Client: The target is a bacterial HIT domain-containing protein. The site spans several strands and their neighbouring loops, including a histidine-rich stretch, and the binder is a nanobody.

Target sequence: MSAGEIPVEFVFESSNLFAIKDIAPQAPTHILIIPKAHHENAAELSVNAPGVLSEMHGAAAKIAVDLNLDGYRSVFNTGASAGQSVFHAHLHILSGRPFAWPPG

Starting nanobody: EVQLVESGGGLVQPGGSLRLSCAASGFTFSVYFMSWVRQAPGKGLEWIGRIYLEGTTKYNPSLKSLVTISRDNSKNTLYLQMNSLRAEDTATYYCATEYPSDSAPGFAYWGQGTTVTVSS

The predicted pose of the binder on its target:
Amino acid sequence: MSAGEIPVEFVFESSNLFAIKDIAPQAPTHILIIPKAHHENAAELSVNAPGVLSEMHGAAAKIAVDLNLDGYRSVFNTGASAGQSVFHAHLHILSGRPFAWPPG
Amino acid sequence: EVQLVESGGGLVQPGGSLRLSCAASGFTFSVYFMSWVRQAPGKGLEWIGRIYLEGTTKYNPSLKSLVTISRDNSKNTLYLQMNSLRAEDTATYYCATEYPSDSAPGFAYWGQGTTVTVSS
Repeated sequence: MSAGEIPVEFVFESSNLFAIKDIAPQAPTHILIIPKAHHENAAELSVNAPGVLSEMHGAAAKIAVDLNLDGYRSVFNTGASAGQSVFHAHLHILSGRPFAWPPG
Repeated sequence: EVQLVESGGGLVQPGGSLRLSCAASGFTFSVYFMSWVRQAPGKGLEWIGRIYLEGTTKYNPSLKSLVTISRDNSKNTLYLQMNSLRAEDTATYYCATEYPSDSAPGFAYWGQGTTVTVSS
């Protein structure tokens, strides 16, 4: 399959969430951690399903160990003005290159 | 190879109902949001609605009362139920995938479309 091929395996899966490689990676490691239930953004998650939000960060930590990451940047985009274009909460995990300030 | 194949289109009388299907293959259907979009002859694309991974839906407000989107992840199939069809619902109907990431394209893959003609 060519460019635009869709990931076929989970990096992580649990009852509430799953993790996959981003199809358009912005770093040598770019993982998406995604809750199965629909929430528009991390703000809604923190109010309506704080346990799931905690599990997503726990999954990030486990993935970092499993992939032997030196460090990683965790990103939620909340709202269109902050770059959110997919309105289902997802946590970006970025690793494998230097990250600076400003973040964007 | 990623494929999206719509079916169920055809000729229907005003006031009738129709159920369209979109069969998906070549990708992990259950991790993609799915949308229905239509294009009437000589007009632009009109978004109908989106269904999220577990079945939550959002609809174009102007079509909300006329359509129901559903999915069966075990069969890799997306459905569009349309009721009370009118002449202005004559269009080619497409299914499309959305990847659940801000860094990926919005509509990554499109089907070939199925044509619905509403006429007496």

Consultant: Every structure and binding outcome here comes from a prediction model, and none is measured. Numbering runs sequentially along each chain, with no antibody scheme. Each trial mutates the working design, meaning the best nanobody so far, and is compared with it.

Client: Would p.Glu54Gly, in CDR2, be considered an affinity-maturing change?

Consultant: No, it erodes predicted affinity. Glu54 rests against target Ala37 and His38 and hydrogen-bonds to the His38 backbone. With glycine, no reliable binding arrangement emerges. Removing the side chain probably costs that anchor and makes the loop more flexible.

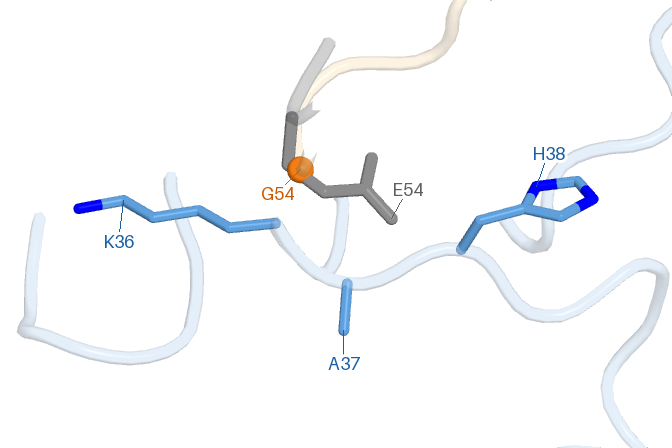
The p.Glu54Gly mutation, old side chain in gray and new residue in orange, with target Lys36, Ala37 and His38 in blue. The close-ups each come from a single predicted structure, whose polar contacts are dashed; the text goes by what most predictions agree on, which may be fewer bonds.

Client: Would p.Val31Tyr/p.Tyr52Thr/p.Tyr99Ile/p.Pro100Ala tighten or loosen the grip on the target?

Consultant: Loosen it greatly, in the prediction. Originally, Val31 meets target Phe10 and Phe18, Tyr52 meets target His38 and His88, and CDR3's Tyr99 and Pro100 cover a hydrophobic target patch including Ile20, Leu32 and Ile34. The variant cannot be placed confidently, and no single mutation can take the blame.

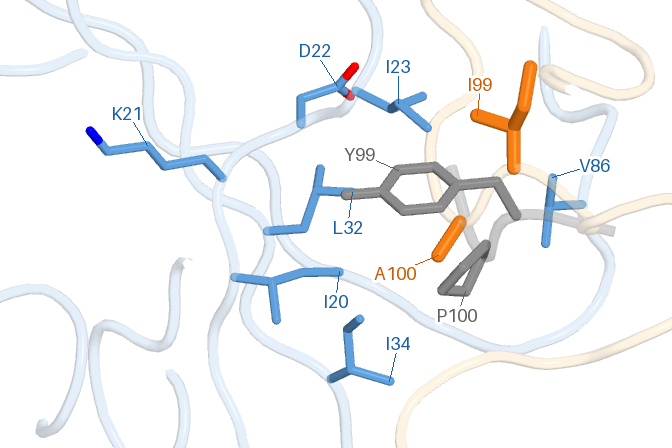
The p.Tyr99Ile/p.Pro100Ala mutations beside target Ile20, Ile23, Leu32 and Ile34.

Client: Describe the binding consequence of p.Thr56Tyr/p.Lys58Glu.

Consultant: Improvement, as predicted, making this the working design. Tyr56 lies against target His38, as threonine did, perhaps offering a broader surface. Glu58 gives up lysine's salt bridge to target Glu40 and only grazes His38, while binder Phe107 gains contact with target Ile23. The trial does not separate the two mutations.

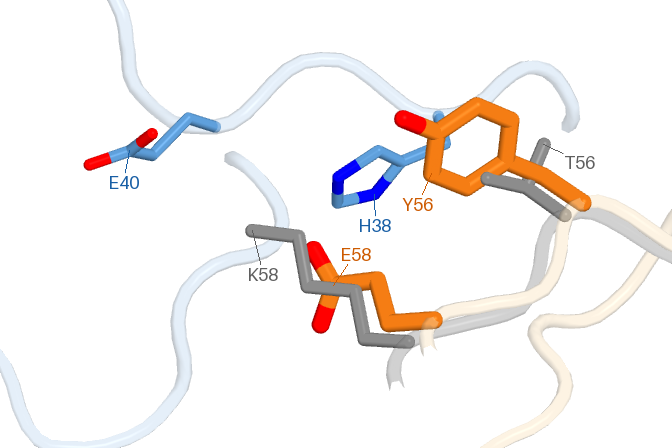
The p.Thr56Tyr/p.Lys58Glu mutations with target His38 and Glu40.

Client: Does p.Val31Leu/p.Glu54Asp/p.Glu58Lys/p.Pro100Ile mature affinity?

Consultant: Yes, predicted affinity rises greatly, and this becomes the working design. Leu31 keeps target Phe10 and Phe18, exchanging Val8 for Glu13. Position 54, lately against target Lys36, returns to Ala37 and the His38 backbone. Lys58 restores the salt bridge to target Glu40, and Ile100 reaches target Phe18 as well as Ile34. Fuller hydrophobic packing and charge pairing may both help, but the whole nanobody shifts, so credit belongs to the set.

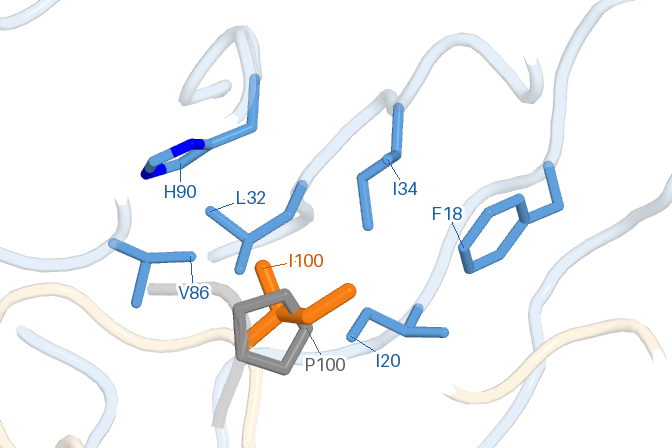
The p.Pro100Ile mutation among target Phe18, Ile20, Ile34 and Val86.

Client: Would p.Ala108Gly tighten or loosen the grip?

Consultant: Tighten it, according to the model, so it joins the working design. This CDR3 position merely brushes the target, at Glu5 before and Gly4 afterwards, and binder Trp110 loses contact with target Met1. The contacts do not explain the gain.

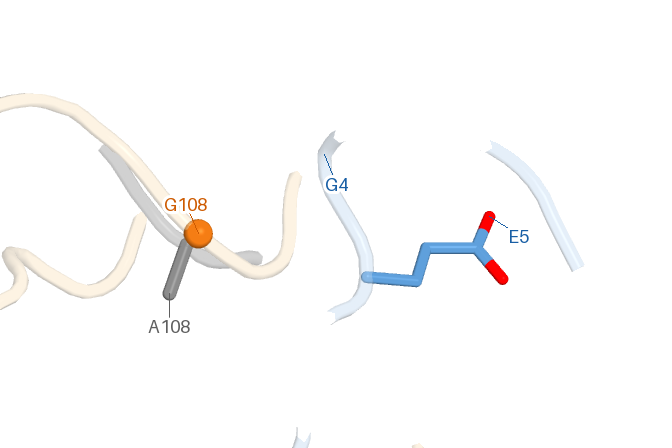
The p.Ala108Gly mutation near target Gly4 and Glu5.

Client: What follows from p.Tyr52Ile/p.Tyr56Phe/p.Ser101Asp/p.Asp102Gly?

Consultant: Decline, predicted to be steep. In the working design, both tyrosines touch target His38, Ser101 hydrogen-bonds to target Asp22, and Asp102 bonds to target Asn77, His90 and His92. The variant has no dependable placement. Plausibly, glycine dismantles that network while Asp101 brings negative charge toward target Asp22.

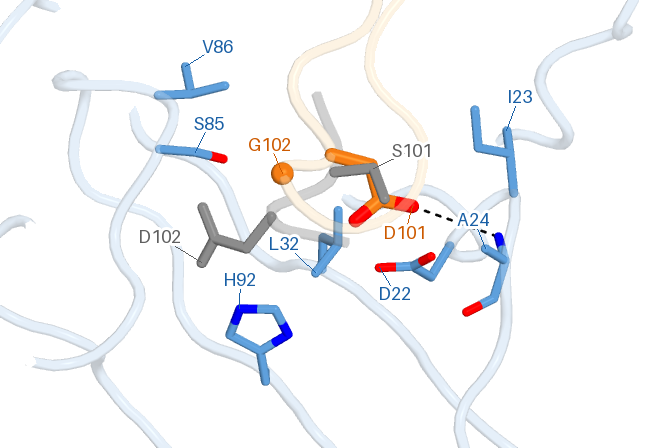
The p.Ser101Asp/p.Asp102Gly mutations with target Asp22, Ser85, Val86 and His92.

Client: Would p.Tyr32Phe/p.Leu53Phe/p.Tyr99Leu/p.Ser101Glu count as affinity maturation?

Consultant: No, computed affinity erodes sharply. Binder Phe32 retains target Val8 and Phe10, and Phe53 adds target Ile34 and His88. However, Leu99 loses target Val8 and the hydrogen bond to the Ile6 backbone. Glu101 replaces serine's bond to target Asp22 with a nearby like charge, so repulsion may contribute.

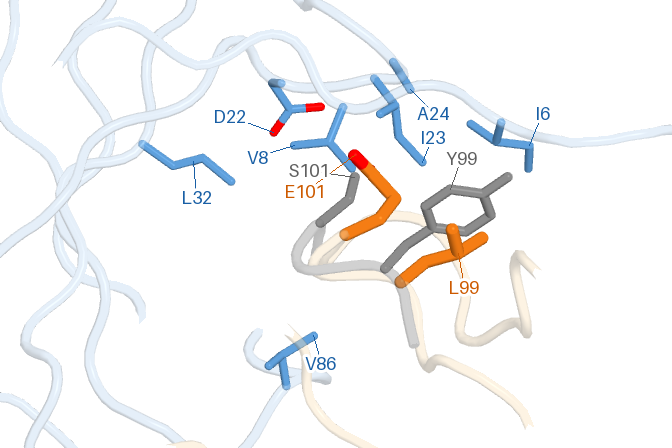
The p.Tyr99Leu/p.Ser101Glu mutations beside target Ile6, Val8, Asp22 and Ile23.

Client: Is the grip tighter or looser with p.Tyr52Phe/p.Gly108Ala?

Consultant: Much looser, as modelled. Phe52 still meets target His38 and His88, and Ala108 still skims target Gly4, though binder Tyr99 stops packing against target Ile6. The pair undoes the favorable glycine and removes a hydroxyl, but these modest contact changes hardly explain so large a drop.

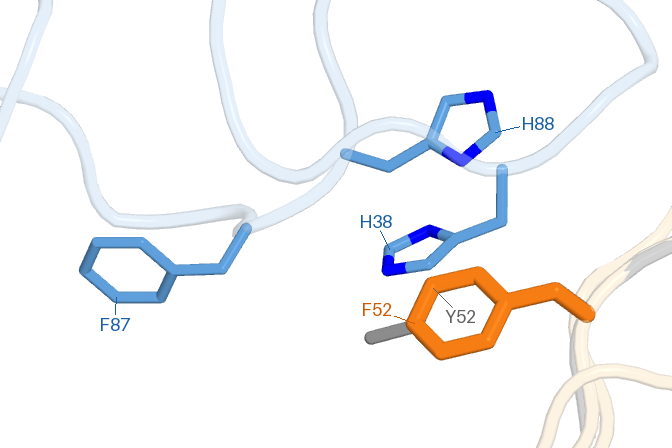
The p.Tyr52Phe mutation with target His38, Phe87 and His88.

Client: What verdict describes p.Leu53Tyr/p.Asp54Thr?

Consultant: Decline, and a large one in the prediction. Leu53 normally sits against target Phe18 and Lys36, while Asp54 bonds to the target's His38 backbone. No trustworthy arrangement emerges afterwards, so crowding by tyrosine and loss of that bond remain only possibilities.

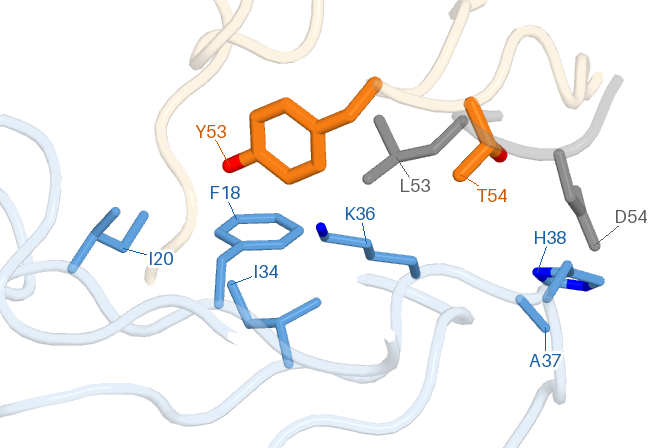
The p.Leu53Tyr/p.Asp54Thr mutations near target Phe18, Lys36, Ala37 and His38.

Client: Is p.Leu31Ile/p.Asp54Gly/p.Tyr56Val/p.Ile100Pro an affinity-maturing change?

Consultant: No, expected affinity falls a long way. Ile31 loses target Phe10 and Glu13 while gaining Val8, Gly54 loses the bond to target His38, and Pro100 lets go of target Phe18. Val56 still touches target His38. The nanobody shifts, and its Tyr32 also leaves target Phe10, suggesting poorer coverage of the aromatic patch.

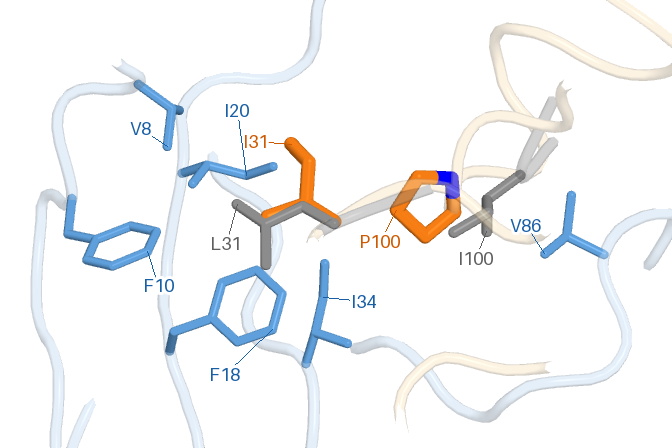
The p.Leu31Ile/p.Ile100Pro mutations, with the old binder overlaid on the new pose, beside target Val8, Phe10, Phe18 and Ile34.

Client: Would p.Phe33His/p.Tyr52Thr/p.Tyr56Ile/p.Ala104Tyr tighten or loosen the hold?

Consultant: Loosen it severely, the model predicts. Binder Phe33, Tyr52 and Tyr56 together cover target His38 and His88, and little Ala104 touches target Ile23. The new contacts are too uncertain to describe. Either reduced aromatic packing or added bulk at position 104 could be responsible.

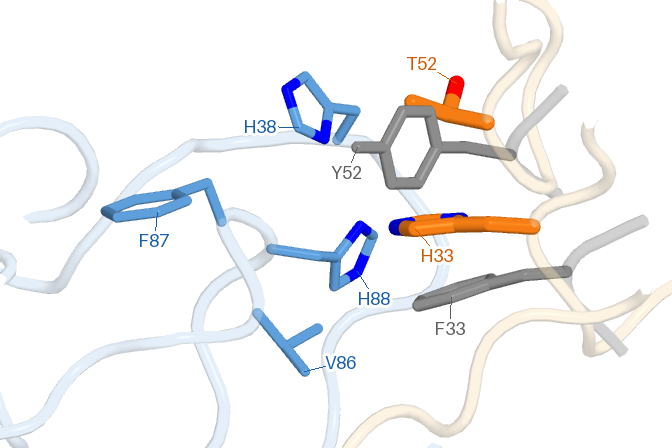
The p.Phe33His/p.Tyr52Thr mutations with target His38, Val86, Phe87 and His88.

Client: Give me a verdict on p.Lys58Glu/p.Gly108Ala.

Consultant: Decline, computed to be large. Glu58 forfeits the salt bridge to target Glu40 and only brushes His38, while position 108 stays at the fringe of target Gly4. Losing the charge pair probably matters, but the favorable glycine goes too, and Glu58 appears in an earlier improvement.

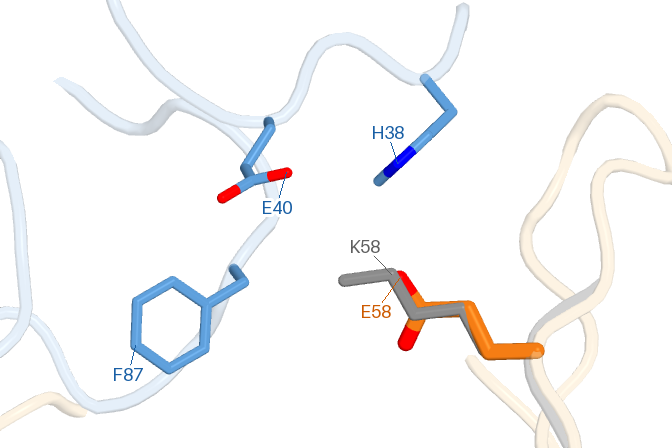
The p.Lys58Glu mutation near target His38, Glu40 and Phe87.

Client: Does p.Tyr52Gln alone mature affinity?

Consultant: No, it lowers predicted affinity. Glutamine hydrogen-bonds to target His38 and His88, where tyrosine provided packing, and binder Lys58 loses its bridge to target Glu40. New hydrogen bonds apparently do not make up for a broad ring.

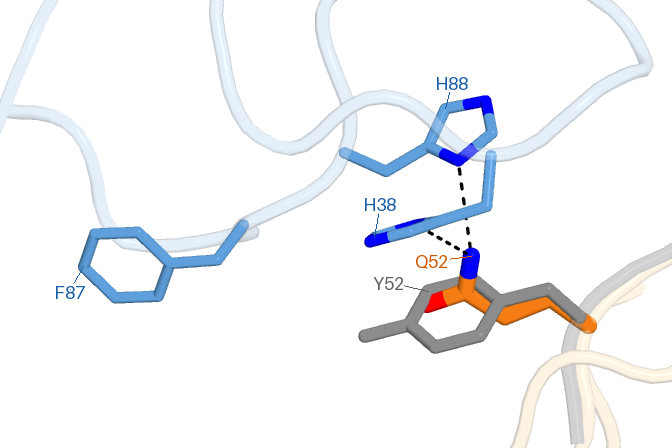
The p.Tyr52Gln mutation beside target His38, Phe87 and His88.

Client: Would p.Ile100Phe/p.Phe107Met make the grip tighter or looser?

Consultant: Looser, in the model. Phe100 keeps target Ile34 but leaves Phe18 for Val86, His88 and His90. Position 107 goes from grazing target Gly4 to no consistent contact, and binder Tyr99 loses target Val8. Reaching target Phe18 may be worth more than the new neighbours, though neither mutation is isolated.

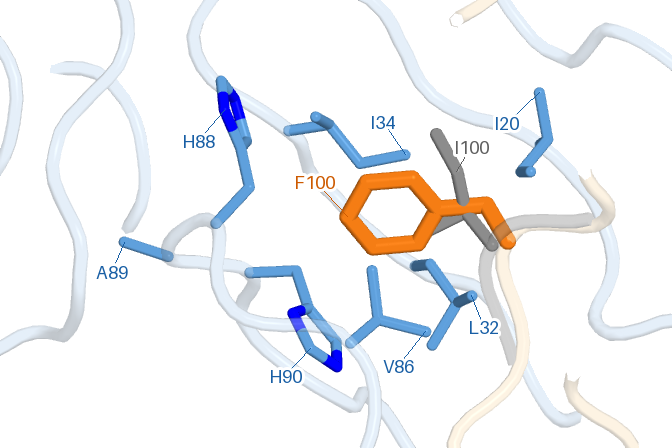
The p.Ile100Phe mutation among target Ile34, Val86, His88 and His90.

Client: Sum up p.Asp102Thr.

Consultant: Decline, a major one by prediction. Aspartate hydrogen-bonds to target Asn77, His90 and His92 and to the backbone of Ser85 and Val86. Threonine bonds instead to target Asp22 and His30. A neutral hydroxyl seems unable to replace a carboxylate within this cluster of hydrogen-bond donors.

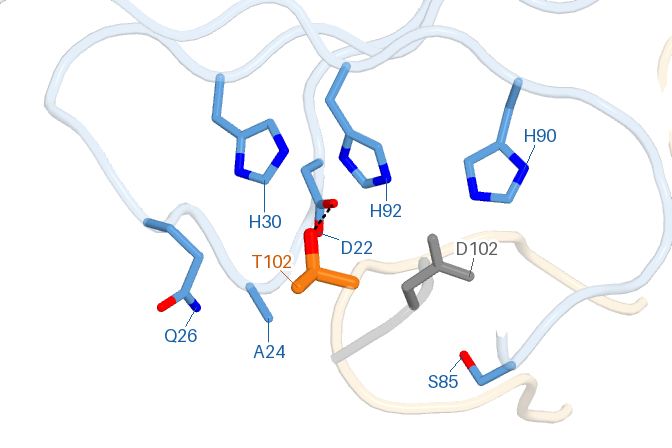
The p.Asp102Thr mutation with target Asp22, His30, Ser85, His90 and His92.

Client: Would p.Tyr52Val be considered affinity-maturing?

Consultant: No, modelled affinity erodes. Valine keeps target His38 but no longer reaches His88, and binder Lys58 again parts from target Glu40. As with glutamine, this suggests that tyrosine also supports the nearby salt bridge.

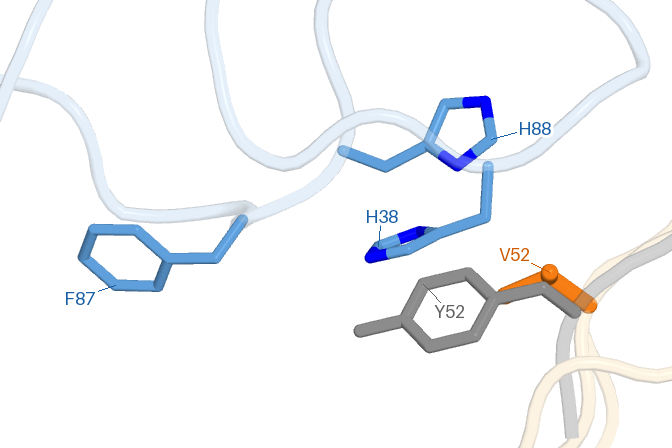
The p.Tyr52Val mutation near target His38, Phe87 and His88.

Client: Does p.Phe33Gln tighten or loosen the grip?

Consultant: It is predicted to loosen it greatly. This CDR1 ring lies against target His88, whereas glutamine makes only glancing contact with Val86 and His88. Binder Ile100 also loses target Phe18, so the ring may help position CDR3.

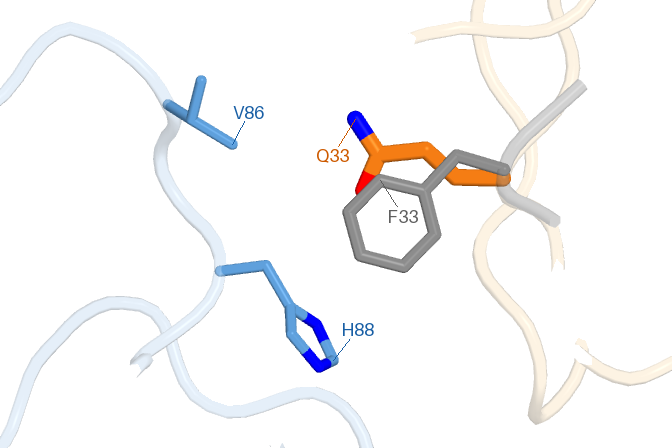
The p.Phe33Gln mutation beside target Val86 and His88.

Client: What is the consequence of p.Leu53Phe?

Consultant: Decline, as computed. Phenylalanine keeps target Phe18 and Lys36 and adds Ile34 and His88. Yet binder Ile100 loses target Phe18, and binder Tyr99 loses target Val8. Despite some gains elsewhere, the larger ring seems to disturb CDR3 packing.

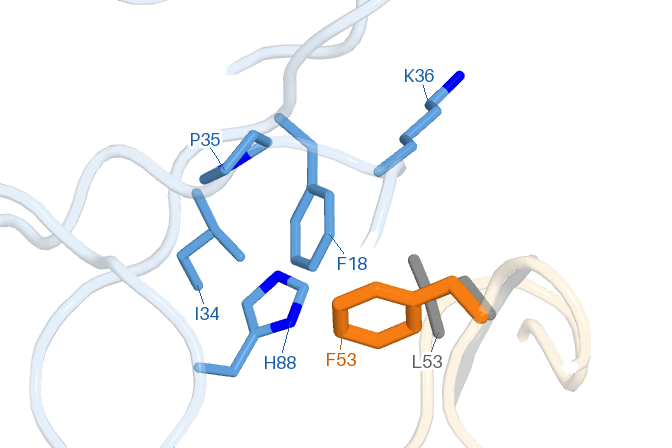
The p.Leu53Phe mutation among target Phe18, Ile34, Lys36 and His88.

Client: Which design comes out best overall?

Consultant: The one carrying p.Val31Leu/p.Glu54Asp/p.Thr56Tyr/p.Pro100Ile/p.Ala108Gly. It is predicted to bind far better than the start, with a confidently modelled interface.

Its sequence: EVQLVESGGGLVQPGGSLRLSCAASGFTFSLYFMSWVRQAPGKGLEWIGRIYLDGYTKYNPSLKSLVTISRDNSKNTLYLQMNSLRAEDTATYYCATEYISDSAPGFGYWGQGTTVTVSS

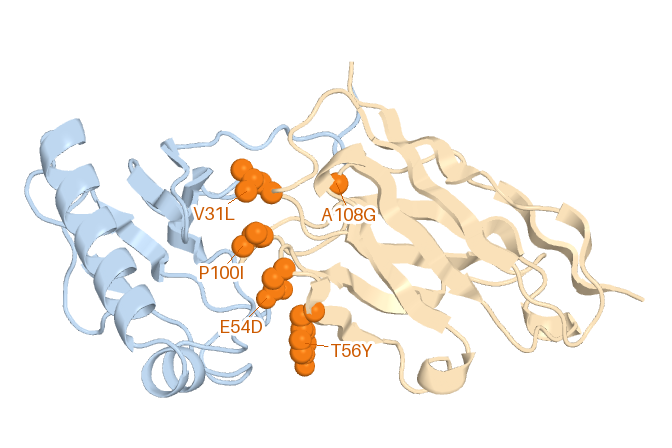
The whole final complex, target pale blue and binder pale orange, with side chains that differ from the start as orange spheres.

Client: What does this target want from a binder?

Consultant: In CDR3, the predictions favor aspartate at 102 for the target's Asn77, His90 and His92, and small, neutral Ser101 opposite target Asp22. They favor aliphatic Leu31, Leu53 and Ile100 around target Phe18, with Tyr99 along target Ile6, Val8 and Ile23. Aromatic Phe33, Tyr52 and Tyr56 cover target His38 and His88, flanked by Asp54 bonding to the target backbone and Lys58 pairing with target Glu40. Glycine is preferred at 108, for unclear reasons. Several of these preferences rest only on combined mutations.

The predictions argue against replacing Asp102, removing the rings at 33 or 52, putting glycine at 54 or an aromatic at 53, and probably against an acid at 101. Extra contacts are a poor guide when they displace existing ones.